# Side-chain replacements in a minibinder against a clostridial HicB family protein

The binder covers a surface of the target, a HicB family protein from Clostridia, made up of an exposed strand edge, a neighboring helix bearing both charged and nonpolar side chains, and a largely hydrophobic stretch near the C-terminus.

Target sequence: MRNVYPVYFTKTEKNILVEVPDFDILTEGRDMNEAIDMARDAIELKCISMEDDKEDIPDPSRITELDISSGTFAEEGETIVSFVDVDSAEYRRKIDTRTVRRNVALPSWLNYEAGYFAHCI

Starting minibinder, 63 residues: MRLFRLEDLEDAVPVEVPGRGFVFVMPDGRVWVMEAPNPRRRHILLTEVSPEEAERLLREAQQ

Predicted starting complex, target first:
């Protein structure tokens, strides 16, 4: 699937808050480059999950349908709307798809984090 | 739902729920579940669950 989704970017003193209204996704980045990367990754990951579950992917909202003043982060700083291109088919080709969704093989760093943290609790 | 960087979960406690994947217990006590696979091992998409669902999931993880 290929599409272009509107994304809210709200600049605060320390970071850029991100909202993808068509998917109800929130994230953030330390700068605009990271914020755009986080937005794209969030949408593409969600799209893959929906495709695998045979769910309909939301069509992009039109700018005229959006009320940015009602966004989750509207009071946190100055908000702009920009467009993020996504390609879930290209994203799938770039990843190892041998891991079945219900049998998630987590990376070793996550198992290390879990063991270390669990020991301290 | 929220997309996290892996380092944002440094203080979270990941708990494996057999057949469901991982849930993440944050330092504030709120519990988040995986919303999508993490095939690139970079970012994790999570959805926060209610306290009732959190209790059920954590109970399942102990079995």
């Amino acid at each position: 699937m290929r599409n272009v989704y509107p994304v809210y970017f709200t600049k605060t003193e320390k970071n850029i808050l991100v909202e993808v209204p068509d998917f109800d996704i929130l994230t953030e980045g330390r700068d605009m480059n990271e914020a755009i990367d986080m937005a794209r990754d969030a949408i593409e990951l969600k799209c893959i999950s929906m495709e695998d579950d045979k769910e309909d992917i939301p069509d992009p909202s039109r700018i005229t349908e959006l009320d940015i003043s009602s966004g989750t982060f509207a009071e946190e700083g100055e908000t702009i709307v920009s467009f993020v291109d996504v390609d879930s088919a290209e994203y799938r080709r770039k990843i190892d798809t041998r891991t079945v969704r219900r049998n998630v093989a987590l990376p070793s760093w996550l198992n290390y984090e879990a063991g270390y943290f669990a020991h301290c609790i | 739902m929220r997309l996290f960087r892996l380092e944002d979960l440094e203080d979270a406690v990941p708990v494996e729920v057999p057949g469901r994947g991982f849930v993440f217990v944050m330092p504030d006590g709120r519990v988040w579940v995986m919303e999508a696979p993490n095939p690139r091992r970079r970012h994790i998409l999570l959805t926060e669950v209610s306290p009732e669902e959190a209790e059920r999931l954590l109970r399942e993880a102990q079995q």

All structures and outcomes here are computational, and the rankings rest on predicted interface scores rather than measured affinities. In the starting model, the binder's first strand pairs with the target's edge at Asp24 and Leu26. Its fourth and fifth strands meet the target helix carrying Met38, Asp41, Leu45 and Lys46, while its second and third reach target Leu110 and Leu106. Each mutant is made from and compared with the parent, meaning the best design up to that point.

1. His43→Asp ranks worse than the starting design. On the binder's fifth strand, the histidine lies against target Met38 and Asp41 and hydrogen-bonds to the latter. The mutant cannot be placed reliably, so its contacts are unknown, but a carboxylate here would probably be repelled by Asp41.

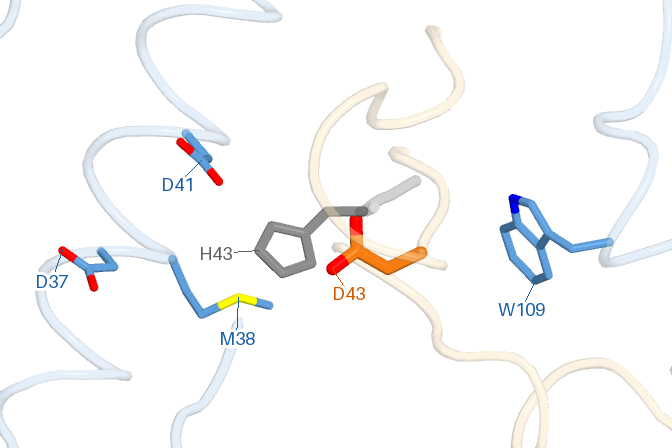
His43→Asp near target Met38 and Asp41, with the old side chain in gray, the new one in orange and target residues in blue. In every panel, a dashed line is a polar contact in that particular model; the text goes by what most predictions agree on, which may be fewer bonds.

2. Leu3→Glu is strongly disfavored by the calculation. Binder Leu3, in the first strand, makes backbone hydrogen bonds to target Leu26 and Thr27 while its side chain rests on Met38, Asp41 and Ala42 of the helix. No dependable complex emerges with glutamate, presumably because burying an acid beside Asp41 is costly.

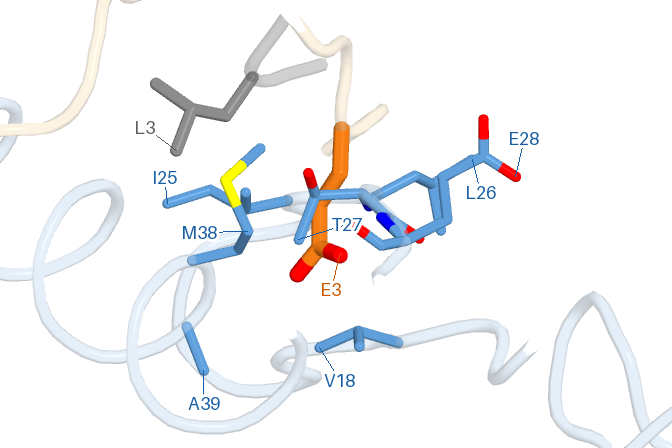
Leu3→Glu laid onto the parent's pose, with target Leu26, Thr27 and Met38.

3. His43→Leu is far superior by the score and becomes the parent. Leucine gives up the hydrogen bond to target Asp41 but still contacts that residue and Met38. The binder shifts, and its loop residue Arg41 gains a salt bridge to target Asp41. The benefit may come from giving Met38 a nonpolar neighbor while the arginine attends to the charge.

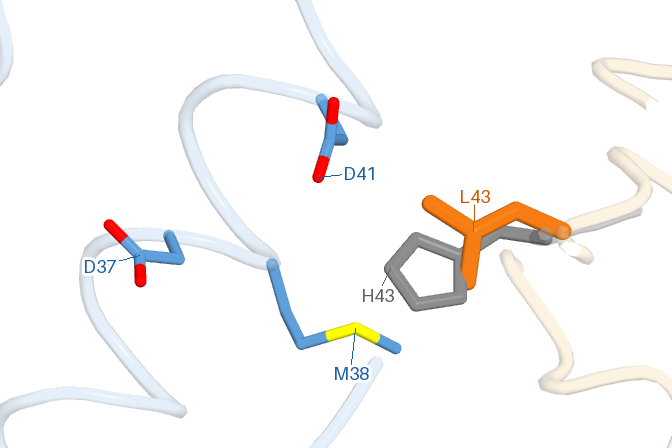
His43→Leu beside target Asp37, Met38 and Asp41.

4. With Met1→Arg, the design is predicted to bind far worse. Binder Met1 pairs its backbone with target Asp24 and Leu26 and lays its side chain against Ile25 and Lys46. The mutant's placement is uncertain; a positive charge would likely suit neither the hydrophobic isoleucine nor the similarly charged lysine.

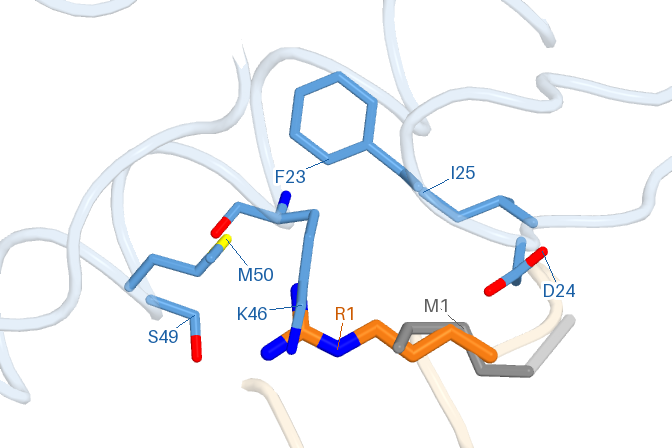
Met1→Arg superimposed on the parent's pose, near target Asp24, Ile25 and Lys46.

5. Arg5→His is inferior by the score. This first-strand arginine forms a salt bridge with target Glu34 and a hydrogen bond to the backbone of Glu28, despite the nearby positive charge of target Arg30. In a shifted pose, histidine keeps a contact with Met38 and hydrogen-bonds to Glu34. Losing the ion pair and the bond to Glu28 apparently outweighs any relief from repulsion.

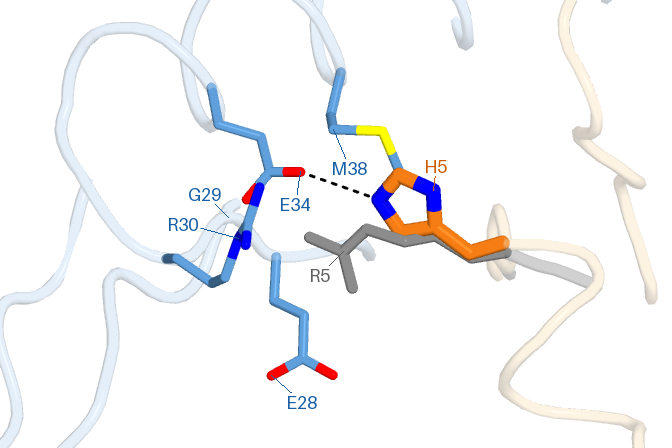
Arg5→His among target Glu28, Arg30, Glu34 and Met38.

6. Leu45→Trp is computed to be highly unfavorable. The binder's leucine, on the fifth strand, leans against target Lys46. Tryptophan yields no trustworthy arrangement of the two chains, and one plausible reading is that an indole ring is too bulky to fit against the helix here.

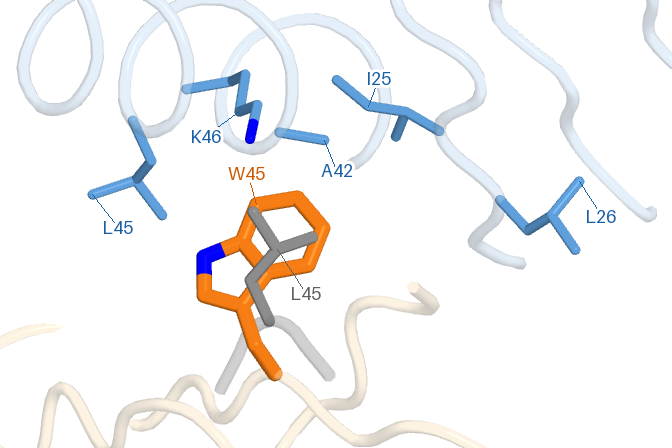
Binder Leu45→Trp with target Ala42, Leu45 and Lys46.

7. Leu3→Lys ranks far worse than the parent. The calculation finds no convincing position for this mutant, whereas leucine sits against target Met38, Asp41 and Ala42. Lysine could in principle pair with Asp41, but the poor showing of both charges suggests that the site calls for nonpolar packing.

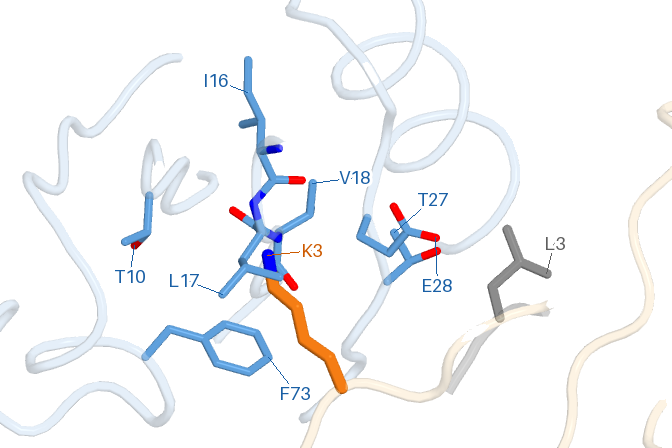
Leu3→Lys laid onto the parent's pose, with target Val18, Thr27 and Glu28.

8. The calculation favors Pro37→Tyr, which is carried forward with Leu43 in the new parent. Proline, on the binder's fourth strand, only grazes target Leu45. Tyrosine reaches target Leu106 and Pro107, and as the pose adjusts, binder Pro14 comes against target Leu110. Fuller coverage of this hydrophobic patch is the likely benefit, although removing a proline from a strand may also help.

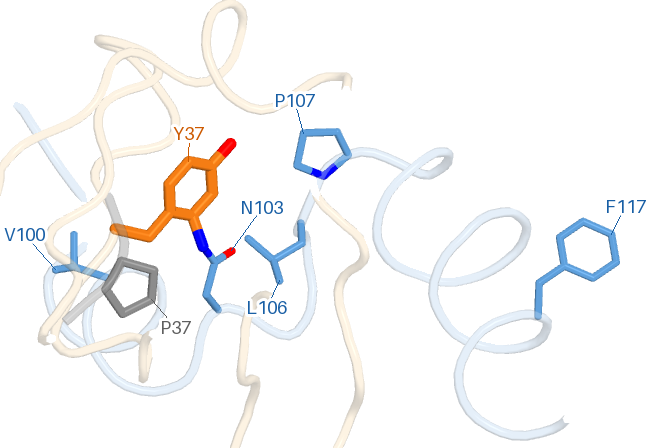
Pro37→Tyr next to target Leu106 and Pro107.

9. Glu10→Arg ranks about level with the parent and is not kept. The glutamate, in a binder loop, just brushes target Trp109, whereas arginine lies against Tyr116. The binder moves so that its Leu6 and Arg42 engage target Glu113, and its Tyr37 trades target Pro107 for Trp109. These new contacts bring no evident net advantage.

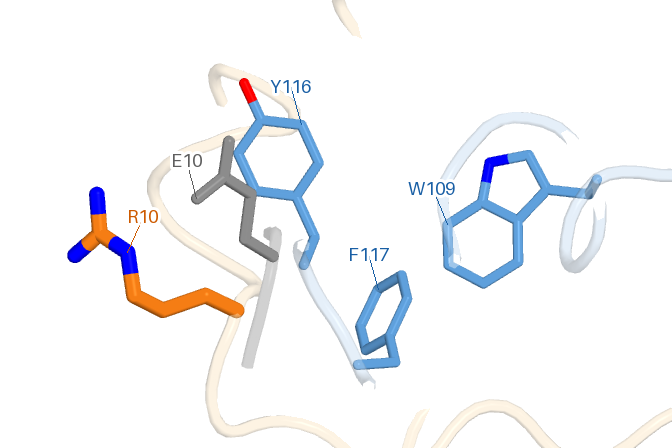
Glu10→Arg with target Trp109, Tyr116 and Phe117.

10. Phe22→Trp is essentially neutral by the score, so the parent stands. Either ring, projecting from the binder's third strand, contacts target Leu106. There seems to be room for the larger aromatic, but it finds no additional partner.

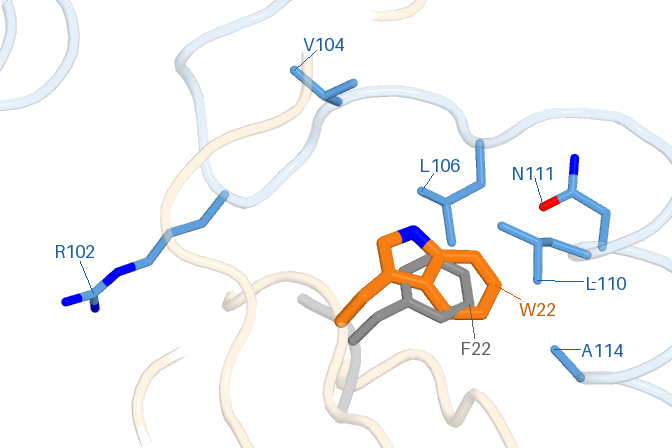
Phe22→Trp near target Val104, Leu106 and Leu110.

11. The Met1→Phe mutant is predicted to bind worse. Phenylalanine preserves both the backbone pairing with target Asp24 and Leu26 and the packing against Ile25 and Lys46, so the contacts do not explain the loss. Perhaps flexible methionine fits this spot more closely than a rigid ring can.

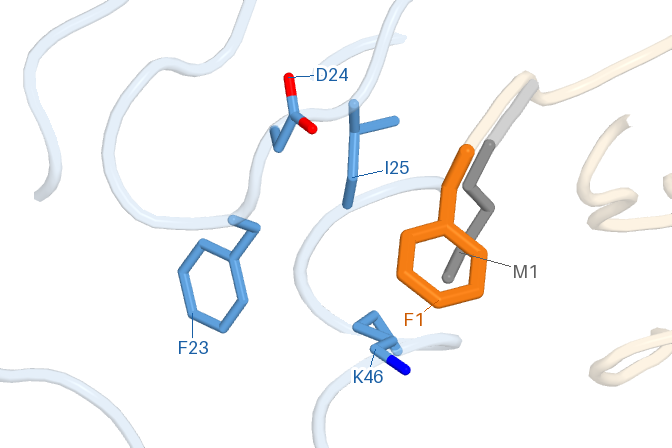
Met1→Phe beside target Asp24, Ile25 and Lys46.

12. Leu3→Lys, now in the parent carrying Tyr37, is again far inferior by the score. The binder is modelled in a different pose, with the lysine making only glancing contact with target Thr72. Position 3 thus loses both its strand pairing and its packing on the helix, consistent with a charge being poorly tolerated at the original site.

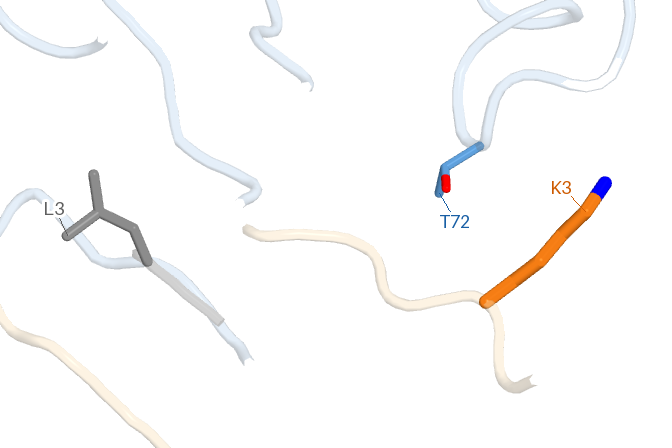
Leu3→Lys near target Thr72, with the parent binder laid onto the new pose.

13. Asn38→Ser is computed to be unfavorable. From the binder's fourth strand, asparagine hydrogen-bonds to target Tyr91 and touches Leu45 and Ile95. Serine retains only the Leu45 contact. Although also polar, it is probably too short to span the gap to Tyr91.

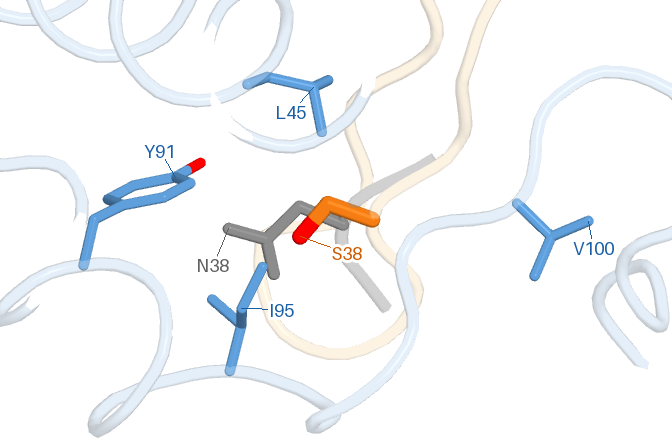
Asn38→Ser with target Leu45, Tyr91 and Ile95.

14. Val13→Leu leaves the ranking practically unchanged, and valine stays. This residue on the binder's second strand only skims target Ala118, and leucine makes no persistent contact with the target. A conservative replacement at the rim of the interface presumably has little to gain or lose.

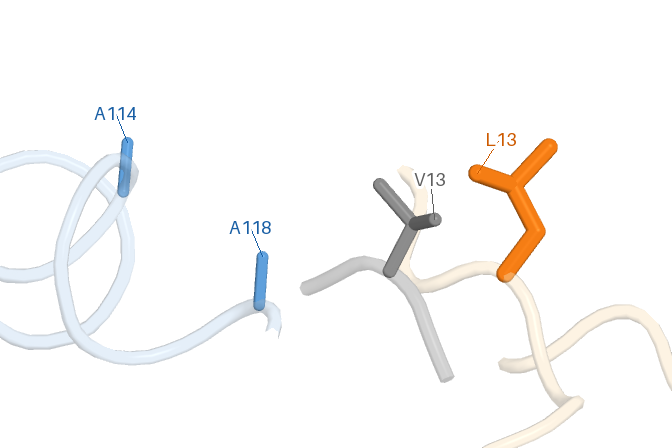
Val13→Leu with target Ala114 and Ala118.

15. The calculation heavily disfavors Leu3→Pro. Proline still touches target Thr27, Met38 and Ala42, but the backbone hydrogen bonds to Leu26 and Thr27 disappear. Binder Arg5 also switches its salt bridge from target Glu34 to Asp41, and binder Leu43 leaves Met38. Proline has no amide hydrogen to donate, so broken strand pairing is the likely cause.

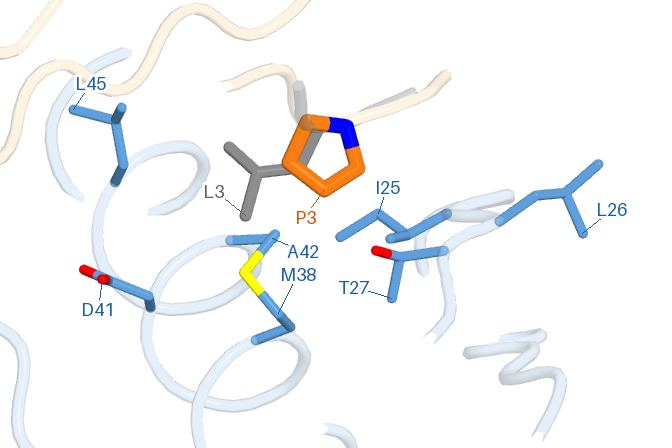
Leu3→Pro against target Leu26, Thr27, Met38 and Ala42.

16. Arg41→Trp ranks far worse. The binder's loop loses its salt bridge to target Asp41, and the indole settles instead against target Tyr91, Lys94 and Ile95. That packing apparently cannot make up for the ion pair, which may matter especially because binder Leu43 offers the carboxylate no hydrogen bond.

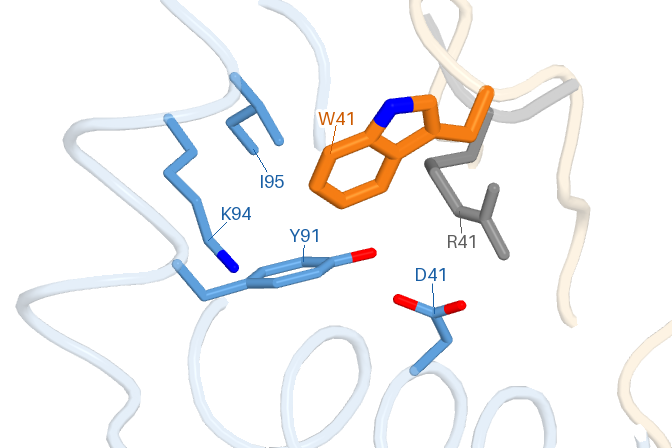
Binder Arg41→Trp with target Asp41, Tyr91, Lys94 and Ile95.

17. Leu43→His, a return to the starting residue, is predicted to bind worse than the parent. Histidine contacts target Met38 and Asp41 as leucine does and regains its hydrogen bond to Asp41, while binder Asn38 loses touch with target Ile95. The hydrogen bond may not repay the cost of stripping water from a polar ring.

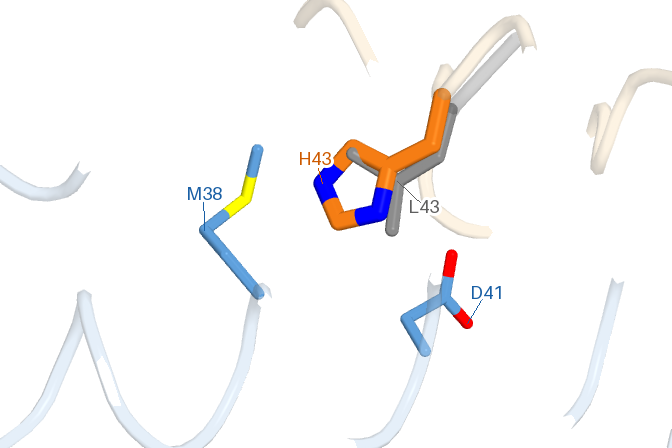
Leu43→His beside target Met38 and Asp41.

The best design overall is His43→Leu + Pro37→Tyr, which ranks far better than the start and has a confidently predicted interface.

Its sequence: MRLFRLEDLEDAVPVEVPGRGFVFVMPDGRVWVMEAYNPRRRLILLTEVSPEEAERLLREAQQ

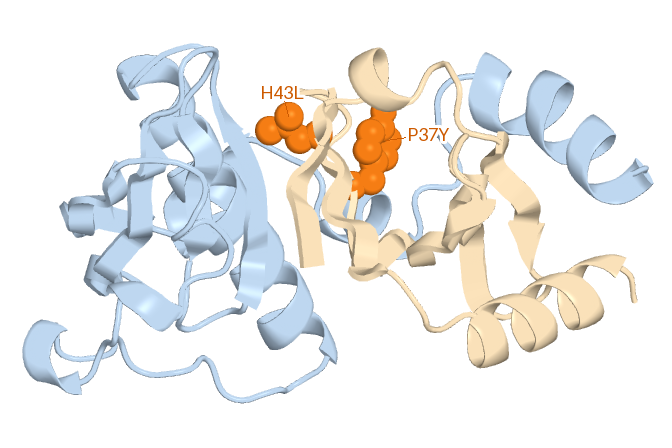
The whole final complex, with the target in pale blue, the binder in pale orange and the side chains from His43→Leu + Pro37→Tyr as orange spheres.

The predictions favor a binder whose first strand pairs with the target's edge at Asp24 and Leu26. On that strand, binder Leu3 supplies both backbone hydrogen bonds and nonpolar packing against the helix, methionine is preferred at position 1, and arginine at position 5 reaches target Glu34. Across the helix, they favor leucine at binder position 43 against target Met38, arginine at 41 to pair with target Asp41, leucine at 45 against target Lys46, and asparagine at 38 to reach target Tyr91. The hydrophobic patch around target Leu106 and Pro107 is served by aromatics: tyrosine at binder position 37, and either phenylalanine or tryptophan at 22.

By the same predictions, the things to avoid in the binder are charge or proline at position 3, arginine at 1, and tryptophan at 41 or 45. Smaller penalties come with aspartate or histidine at 43, phenylalanine at 1, histidine at 5 and serine at 38, while the replacements tried at the peripheral positions 10 and 13 make little difference.